# Designing a nanobody against a Dscam-like protein

The target was Down syndrome cell adhesion molecule-like protein 1 homolog, from Schizophora flies.

Target sequence: MPRELRCKAKNKAASSEYSAALIVNVPPKITPFDFGDTPTNVEDSVSVMCLIANGDLPIDIEWFFNDYGISSYSGINVVKGGKRNSVLSIDSVQARHAGKYSCRAKNHAAAVNYTTELIVNGTPTS

Starting nanobody, numbered sequentially like the target: QVQLQESGGGLVQAGDSLRLSCAASGRTSSINTMGWFRQAPGKEREFVAGIDRSGSSTHYADFVKGRFTISRDNVKNTVYLQMNSLKPEDTAVYYCAASNLNYIAFRAGGYDYWGQGTQVTVSS

A model of the two together, with the target as the first chain:
């Protein structure tokens, strides 16, 4: 039985659209992640994993820092570990790394974002 | 029990801008995701842009290429589509859509509520 027969969205728009889309792709689902409960100190190492718990392949996974693509920002590394995960790492956190980190997962059916914040304590006078 | 009403369509020249509005009324607290679709004659309805309840997560179809911006005003229960650098290929009926789901669906079947559409015509 194709999993697309269990549509998760209401199909009230048009019956002809429903018939043409008898196979309904499952949207991606991101497992929540964060940088931990305590603020990060300058020069700490951090990493987070964007794990796609559900959704039909292929799934495109992208990272954003403060709404800009991550690939152009120094000191932040991204590694894909398989079809359903991507790991973002910062080996030595600096004050400039504080901000909003978003993972976007997209397949043929839908896009989903998950956003968390990295808070950096960087003062030498703690 | 949610009604969507589009406005702002019209006839413009290539290169011009238009701003579409979609006002929601009724039980608007059940609305999470909103979006815009368009349909040219003889073509299927296609996704243009979507936005989540917070307004911070957006997605655009590839053909938009930075020309359109979706936004929403939750006080007015209104979603907007600012369309810049319009091309004749953008000529279509534009539909507002809404869903109670927490993701931006790219297919019409992912949306529960629809407006009646507003015509946008871009002449060369």
């Amino acid at each position: 039985m194709p999993r697309e027969l269990r549509c998760k969205a209401k199909n009230k728009a048009a019956s002809s659209e429903y018939s043409a889309a008898l196979i309904v792709n499952v949207p991606p689902k991101i497992t929540p992640f964060d940088f931990g409960d305590t603020p990060t100190n300058v020069e700490d190492s951090v990493s987070v994993m964007c794990l796609i718990a559900n959704g039909d392949l292929p799934i495109d996974i992208e990272w954003f820092f403060n709404d800009y693509g991550i690939s152009s920002y120094s000191g932040i590394n991204v590694v894909k570990g398989g079809k359903r995960n991507s790991v973002l790492s910062i080996d030595s956190v600096q004050a400039r790394h504080a901000g909003k980190y978003s993972c976007r997962a997209k397949n043929h059916a839908a896009a989903v974002n998950y956003t968390t914040e990295l808070i950096v304590n960087g003062t030498p006078t703690s | 029990q949610v009604q969507l009403q589009e406005s702002g369509g019209g006839l413009v020249q290539a290169g011009d801008s238009l701003r579409l509005s979609c006002a929601a009324s009724g039980r608007t607290s059940s609305i999470n995701t909103m979006g815009w679709f368009r349909q040219a004659p003889g073509k299927e309805r296609e996704f243009v842009a979507g936005i989540d309840r917070s307004g911070s997560s957006t997605h655009y179809a590839d053909f938009v290429k930075g020309r359109f911006t979706i936004s929403r005003d939750n006080v007015k229960n209104t979603v907007y589509l600012q369309m810049n650098s319009l091309k004749p290929e953008d000529t279509a009926v534009y539909y507002c859509a809404a869903s109670n789901l927490n993701y931006i669906a790219f297919r019409a079947g992912g949306y529960d509520y629809w407006g009646q559409g507003t015509q946008v015509t871009v002449s060369s």

All structures and outcomes here came from computation, not from measurement.

## CDR2 and the target's Ala109 loop

In trial 1, under Ser56→Trp, the predicted interface became neither stronger nor weaker. The serine, in the binder's CDR2 loop, had no consistent contact, whereas tryptophan lay against the target's Phe64, Asp67, Ser102 and Asn113 and hydrogen-bonded to Asp67. The binder also shifted, adding a backbone hydrogen bond between its Thr58 and the target's Arg104. The extra contact brought no clear gain, so the change was dropped.

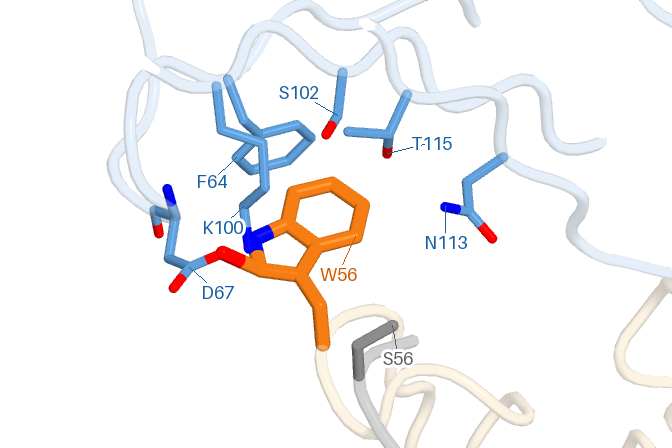
Ser56→Trp near the target's Phe64, Asp67 and Asn113, with the old side chain in gray, the new one in orange and target residues in blue. The close-ups each come from a single predicted structure, whose polar contacts are dashed; the discussion ignores those that don't recur across predictions.

Trial 2 paired His59→Phe with Phe106→Tyr, which impaired predicted binding. The binder's His59, in CDR2, had rested on the target's Lys106. Its Phe106, in CDR3, had touched that lysine and the stretch from His108 to Ala111, with a backbone-to-backbone hydrogen bond to Ala109. The variant could not be placed reliably, and either change might have been responsible.

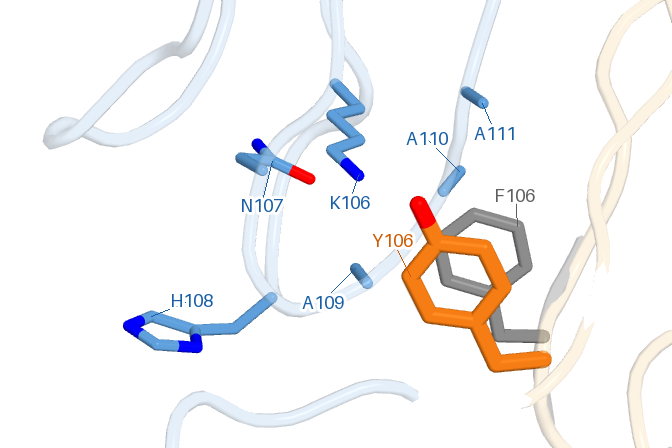
Phe106→Tyr beside target residues Lys106 to Ala111.

The Ser56→Trp/His59→Phe variant of trial 3 was predicted to bind about as well as the starting design. Tryptophan again met the target's Phe64, Asp67 and Ser102, while phenylalanine kept the histidine's contact with Lys106 and added Arg104 and Ala111. A nonpolar ring can lie along the hydrocarbon stems of lysine and arginine, which may be why it was tolerated. Neither change was kept.

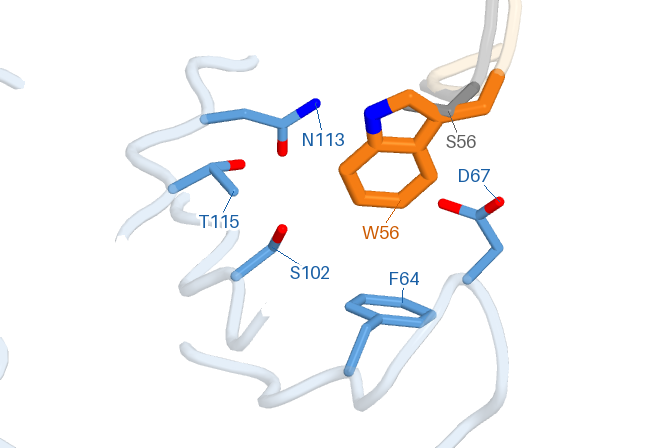
Ser56→Trp near the target's Phe64, Asp67 and Ser102, with the old binder laid onto the new pose.

In trial 4, the model suggested that Phe106→Tyr alone left affinity lower than before. A single added hydroxyl replaced the well-defined fit at the target's Ala109 loop with an uncertain placement. A hydroxyl needs water or a hydrogen-bonding partner, and perhaps found neither in this setting. This change could also account for trial 2.

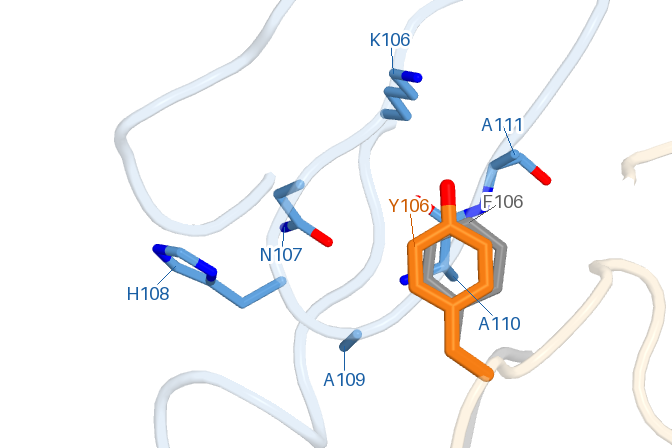
Phe106→Tyr on its own, with the target's His108, Ala109 and Ala110.

Trial 5 brought Ile104→Pro/Gly109→Asp into CDR3, and predicted affinity fell sharply. The binder's Ile104 had shared a backbone hydrogen bond with Ala111, on a target strand, while its Gly109 had no regular partner. No trustworthy complex emerged. Proline lacks an amide hydrogen and restricts the backbone, so it may have disrupted that pairing, though the aspartate was not tested separately.

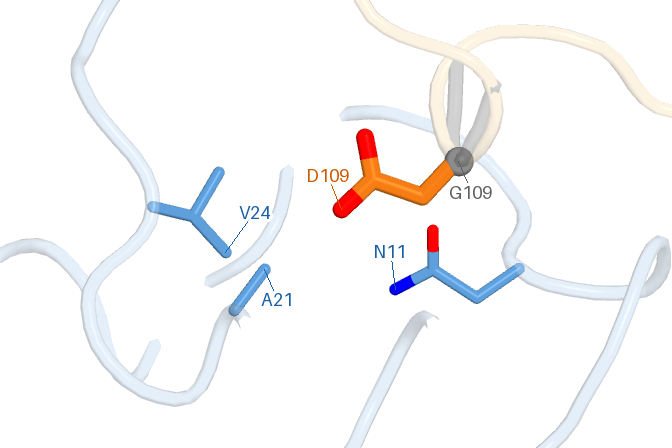
Gly109→Asp with the target's Asn11, Ala21 and Val24, the variant laid onto the earlier design's pose.

## Around the target's Asn113 and Ala111

Under Ser57→Gly/Gly109→Ser, in trial 6, the modelled interface became stronger. The binder's Ser57 had leaned on the target's Asn113, which glycine only grazed, and binder position 109 made no lasting contact before or after. These contacts did not explain the gain. The binder did shift, and its Ser56 now hydrogen-bonded to the target's Asp67 and Lys100, so a more flexible CDR2 may have settled better. Both changes were carried into the new best design so far.

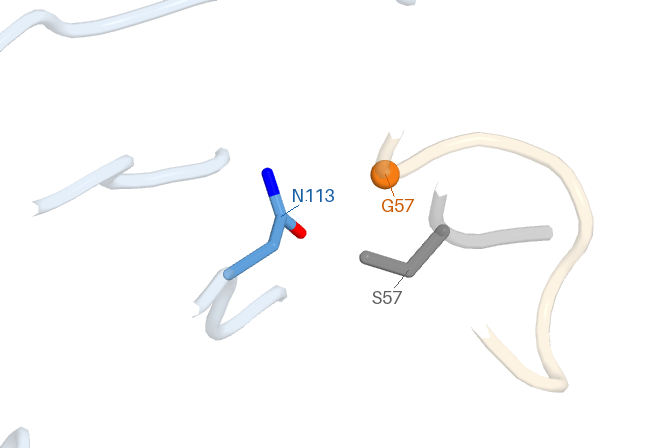
Ser57→Gly next to the target's Asn113.

Trial 7 tested Phe106→Met, which severely impaired predicted binding. The phenylalanine had still been nestled against the target's Lys106 and His108 to Ala111, but with methionine the binder's position became uncertain. Methionine is also hydrophobic, so the loss suggested that the site needed the flat, rigid face of a ring.

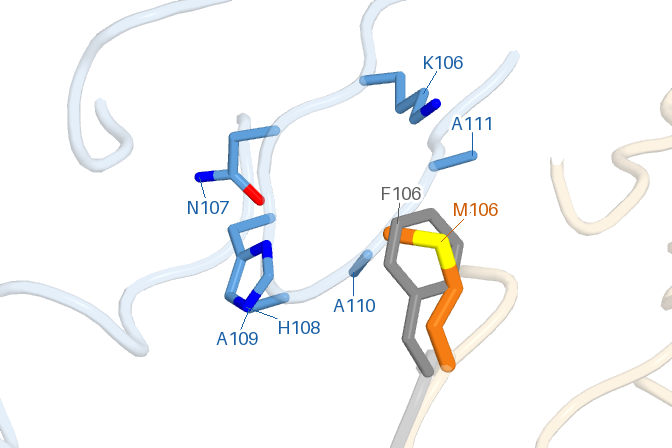
Phe106→Met facing the target's Lys106 to Ala111 segment.

Trial 8's Leu101→Ile/Tyr111→Phe variant was computed to be a far worse binder than the best design so far. Neither of these CDR3 residues had been in steady touch with the target, yet the variant had no dependable binding position. Lost contacts could not explain this. One or both residues may have helped shape the loop.

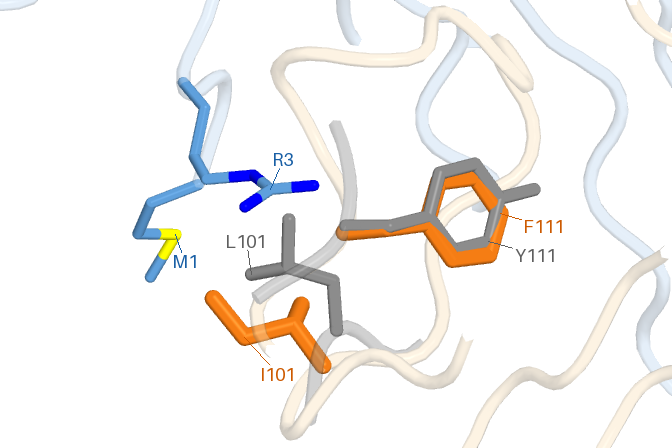
Leu101→Ile/Tyr111→Phe with the target's Met1 and Arg3, the variant laid onto the earlier design's pose.

For trial 9, the model put affinity after Ser56→Gly/Thr58→Gln/Phe106→Glu far lower than before, and offered no convincing pose. The changes removed the hydroxyl that bonded to the target's Asp67 and Lys100, altered a glancing contact with its Arg104, and swapped the ring at its alanine-rich loop for a charge. Burying a carboxylate against alanines is generally costly, but the blame could not be divided among the three.

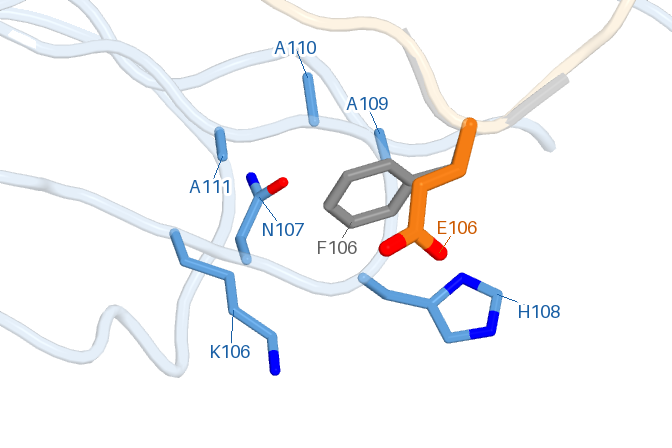
Phe106→Glu by the target's Lys106 to Ala111, the variant laid onto the earlier design's pose.

Next came Phe106→Leu, in trial 10. Relative to the best design so far, expected affinity was greatly lowered. The ring's snug fit along the target's His108 to Ala111 gave way to an unresolved complex. Leucine, like methionine, kept the greasy character without the aromatic shape, reinforcing the inference that shape mattered here.

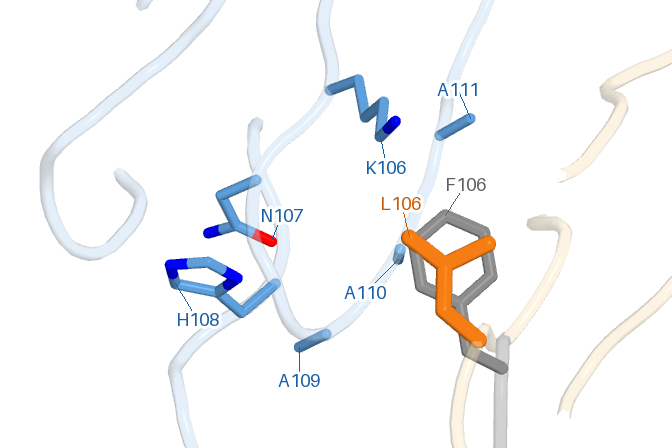
Phe106→Leu alongside the target's His108 to Ala111.

Under Ile104→Leu, in trial 11, the predicted interface became weaker. Both residues made the same backbone hydrogen bond with the target's Ala111, so the contacts left the drop unexplained. Isoleucine branches close to the backbone and favors extended conformations, which may have suited pairing with a strand.

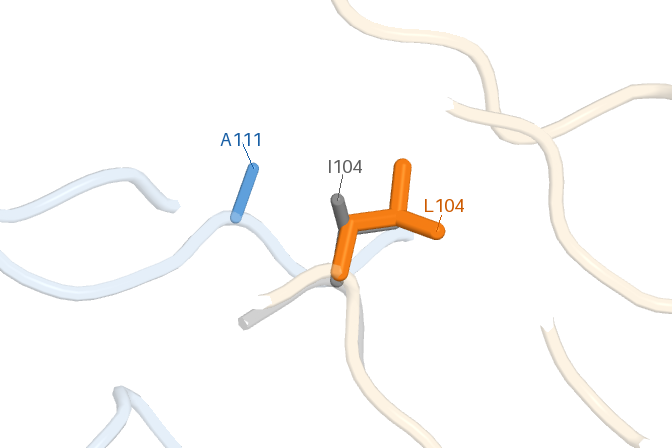
Ile104→Leu opposite the target's Ala111.

## CDR3 by the target's Pro27, and its CDR2 neighbors

Trial 12 combined Tyr103→Met with Ile104→Asp, and predicted binding suffered badly. The binder's Tyr103 had covered a nonpolar patch formed by the target's Pro27, Ala110 and Val112, beside the backbone bond from binder Ile104. The variant's placement was unreliable. Aspartate is charged and poorly suited to strands, making it a plausible culprit, though methionine may have contributed.

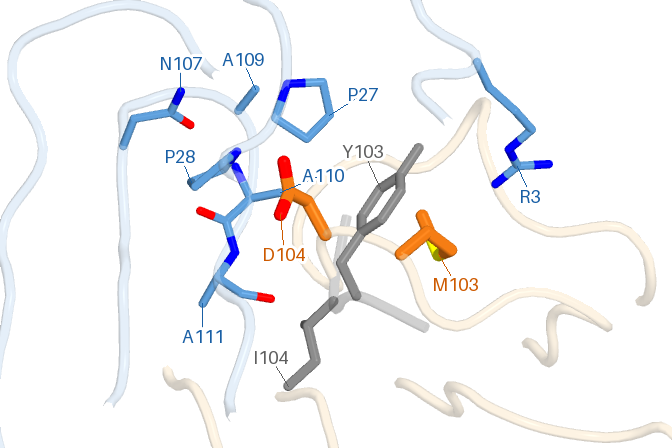
Tyr103→Met/Ile104→Asp near the target's Pro27, Ala110 and Ala111, the variant laid onto the earlier design's pose.

The Ser56→Gly/Gly57→Lys variant of trial 13 was modelled as a much poorer binder than the best design so far, with no credible docking position. It gave up the serine's hydrogen bonds to the target's Asp67 and Lys100, and put a long, charged side chain where glycine had just brushed the target's Asn113. Either lost bonding or crowding could have been the cause.

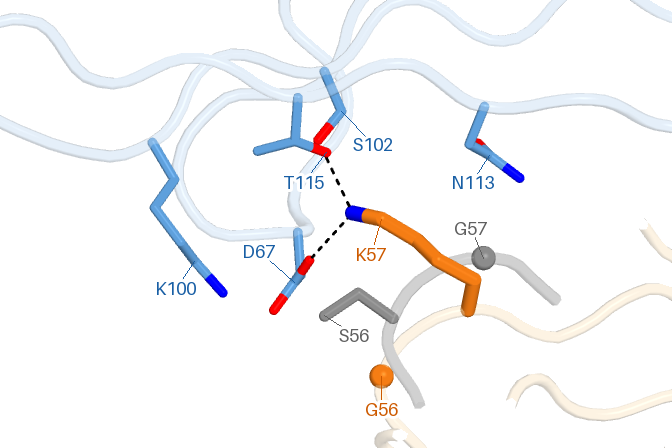
Ser56→Gly/Gly57→Lys among the target's Asp67, Lys100 and Asn113.

In trial 14, the model suggested that Ser99→Arg/Leu101→Ile/Tyr111→Arg left affinity far below its previous level. None of these CDR3 positions had a stable target contact, and the variant's pose was left in doubt. As in trial 8, which also contained Leu101→Ile, the damage may have come indirectly through the loop's shape.

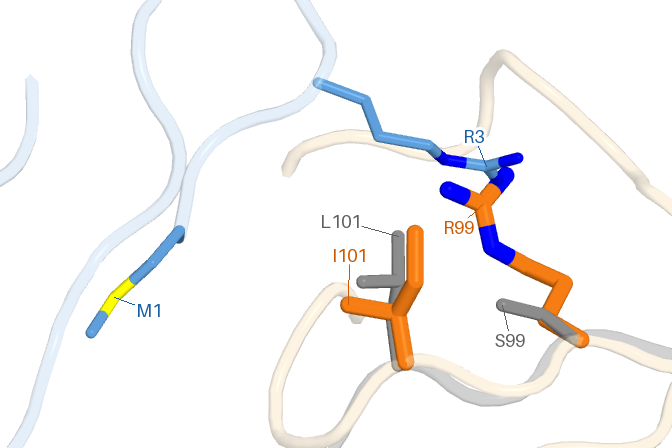
Ser99→Arg and Leu101→Ile with the target's Met1 and Arg3, the variant laid onto the earlier design's pose.

## The target's Arg104 strand and the surrounding patches

Trial 15 introduced Thr58→Trp/Phe106→Tyr/Ser109→Gly. Relative to the best design so far, predicted affinity was raised. Where threonine had only skimmed the target's Arg104, tryptophan lay against it and Phe64, offering the broad aromatic face that arginine often favors. Tyrosine kept contact with the target's His108 to Ala110 and the backbone bond to Ala109, and added hydrogen bonds to the backbone of Asn107 and Ala110. Binder position 109, glycine once more, stayed out of regular contact.

All three changes were carried forward, and none could take sole credit. Tyrosine had hurt in trial 4, so its value seemed to depend on context. Perhaps the altered CDR2 positioned the binder so that the hydroxyl could find partners.

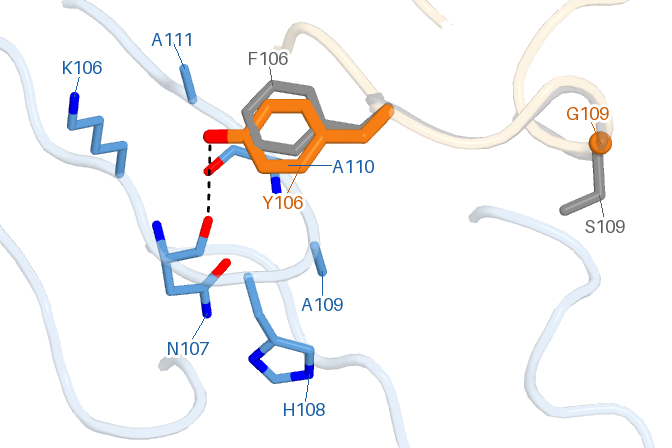
Phe106→Tyr and Ser109→Gly, with the target's Asn107 to Ala111.

Under Gly57→Ser/Trp58→Thr/Tyr106→Leu, in trial 16, the computed interface became much weaker, and the binder had no well-defined seat. Restoring the original CDR2 removed the tryptophan from the target's Phe64 and Arg104, while leucine gave up both the ring and the hydroxyl at the target's Ala109 loop. Leucine had already fared badly alone, so this said little about the two reversions.

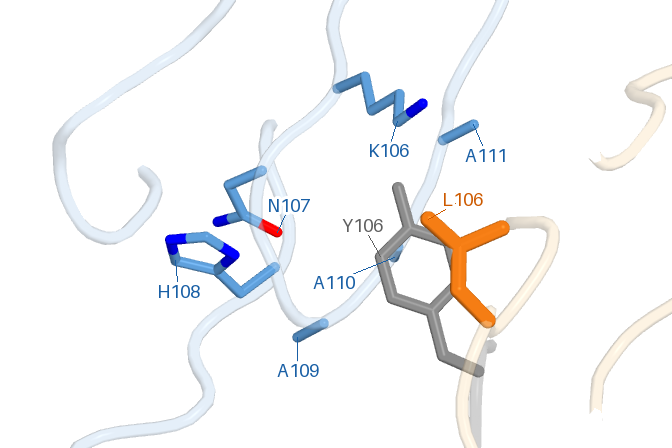
Tyr106→Leu at the target's Asn107 to Ala111 stretch.

Trial 17 revisited Ser56→Trp, which this time impaired predicted binding. The serine had been hydrogen-bonding to the target's Asp67 and Lys100, and had a backbone hydrogen bond with Arg104. Tryptophan touched Asn66, Asp67, Lys100 and Thr115 but made none of those bonds. The swap had been neutral when the serine was idle, and probably became costly because it now displaced a useful polar network.

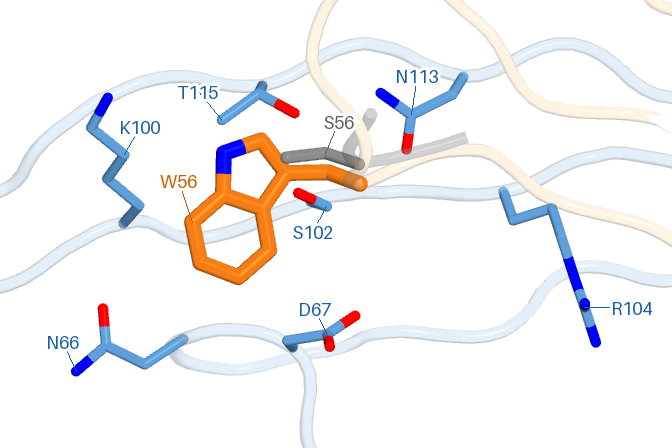
Ser56→Trp near the target's Asn66, Asp67, Lys100 and Thr115.

Trial 18's Tyr103→Ile variant was predicted to be a better binder than the best design so far, and was kept. Isoleucine retained the tyrosine's contacts with the target's Pro27 and Val112 while losing Ala110. Elsewhere, the binder's Asp52 gained a hydrogen bond to the target's Asn113, and its Ile104 settled against Ala111. A compact hydrophobic side chain may have let the neighboring surfaces close together.

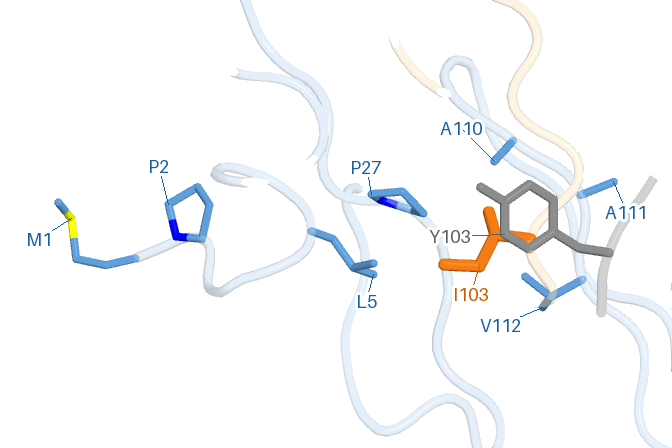
Tyr103→Ile by the target's Pro27, Ala110 and Val112.

## What the predictions favor for this target

The best design overall carried Ser57→Gly/Thr58→Trp/Tyr103→Ile/Phe106→Tyr. It was predicted to bind far better than the starting nanobody, although its modelled interface was only moderately certain.

Final sequence: QVQLQESGGGLVQAGDSLRLSCAASGRTSSINTMGWFRQAPGKEREFVAGIDRSGSGWHYADFVKGRFTISRDNVKNTVYLQMNSLKPEDTAVYYCAASNLNIIAYRAGGYDYWGQGTQVTVSS

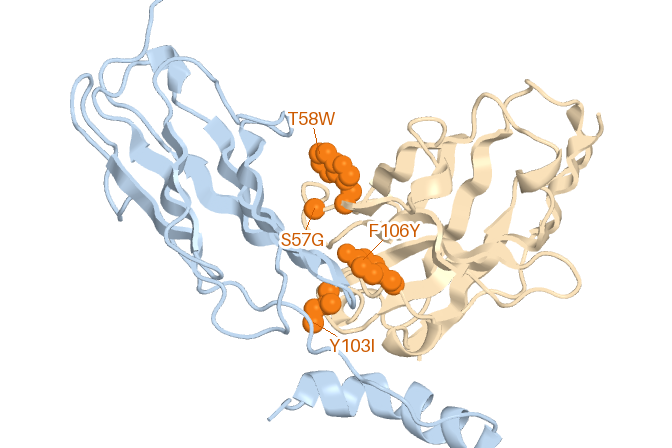
The whole final complex, with the target in pale blue, the binder in pale orange and side chains that differ from the start as orange spheres.

In CDR3, the predictions favored an aromatic ring at binder position 106, against the target's His108 to Ala111. Phenylalanine served in the early designs, and tyrosine only alongside other changes. They favored isoleucine at 104, paired backbone to backbone with the target's Ala111, and another isoleucine at 103 for the target's Pro27 and Val112.

In CDR2, they favored a small hydrogen-bonding serine at 56 for the target's Asp67, Lys100 and Arg104. Glycine at 57 and tryptophan at 58, the latter finally resting on Asp67 and Arg104, both belonged to improved designs, though neither was tested alone. The binder's Asp52 supplied a polar partner for the target's Asn113, and its His59 lay against Lys106 and Ala111.

The predictions argued against nonaromatic residues at binder position 106, replacing Ile104, and adding bulk at 56 once its hydrogen bonds had formed. They also urged caution at binder positions 99, 101 and 111, where combined changes were very costly even though those residues had no steady hold on the target.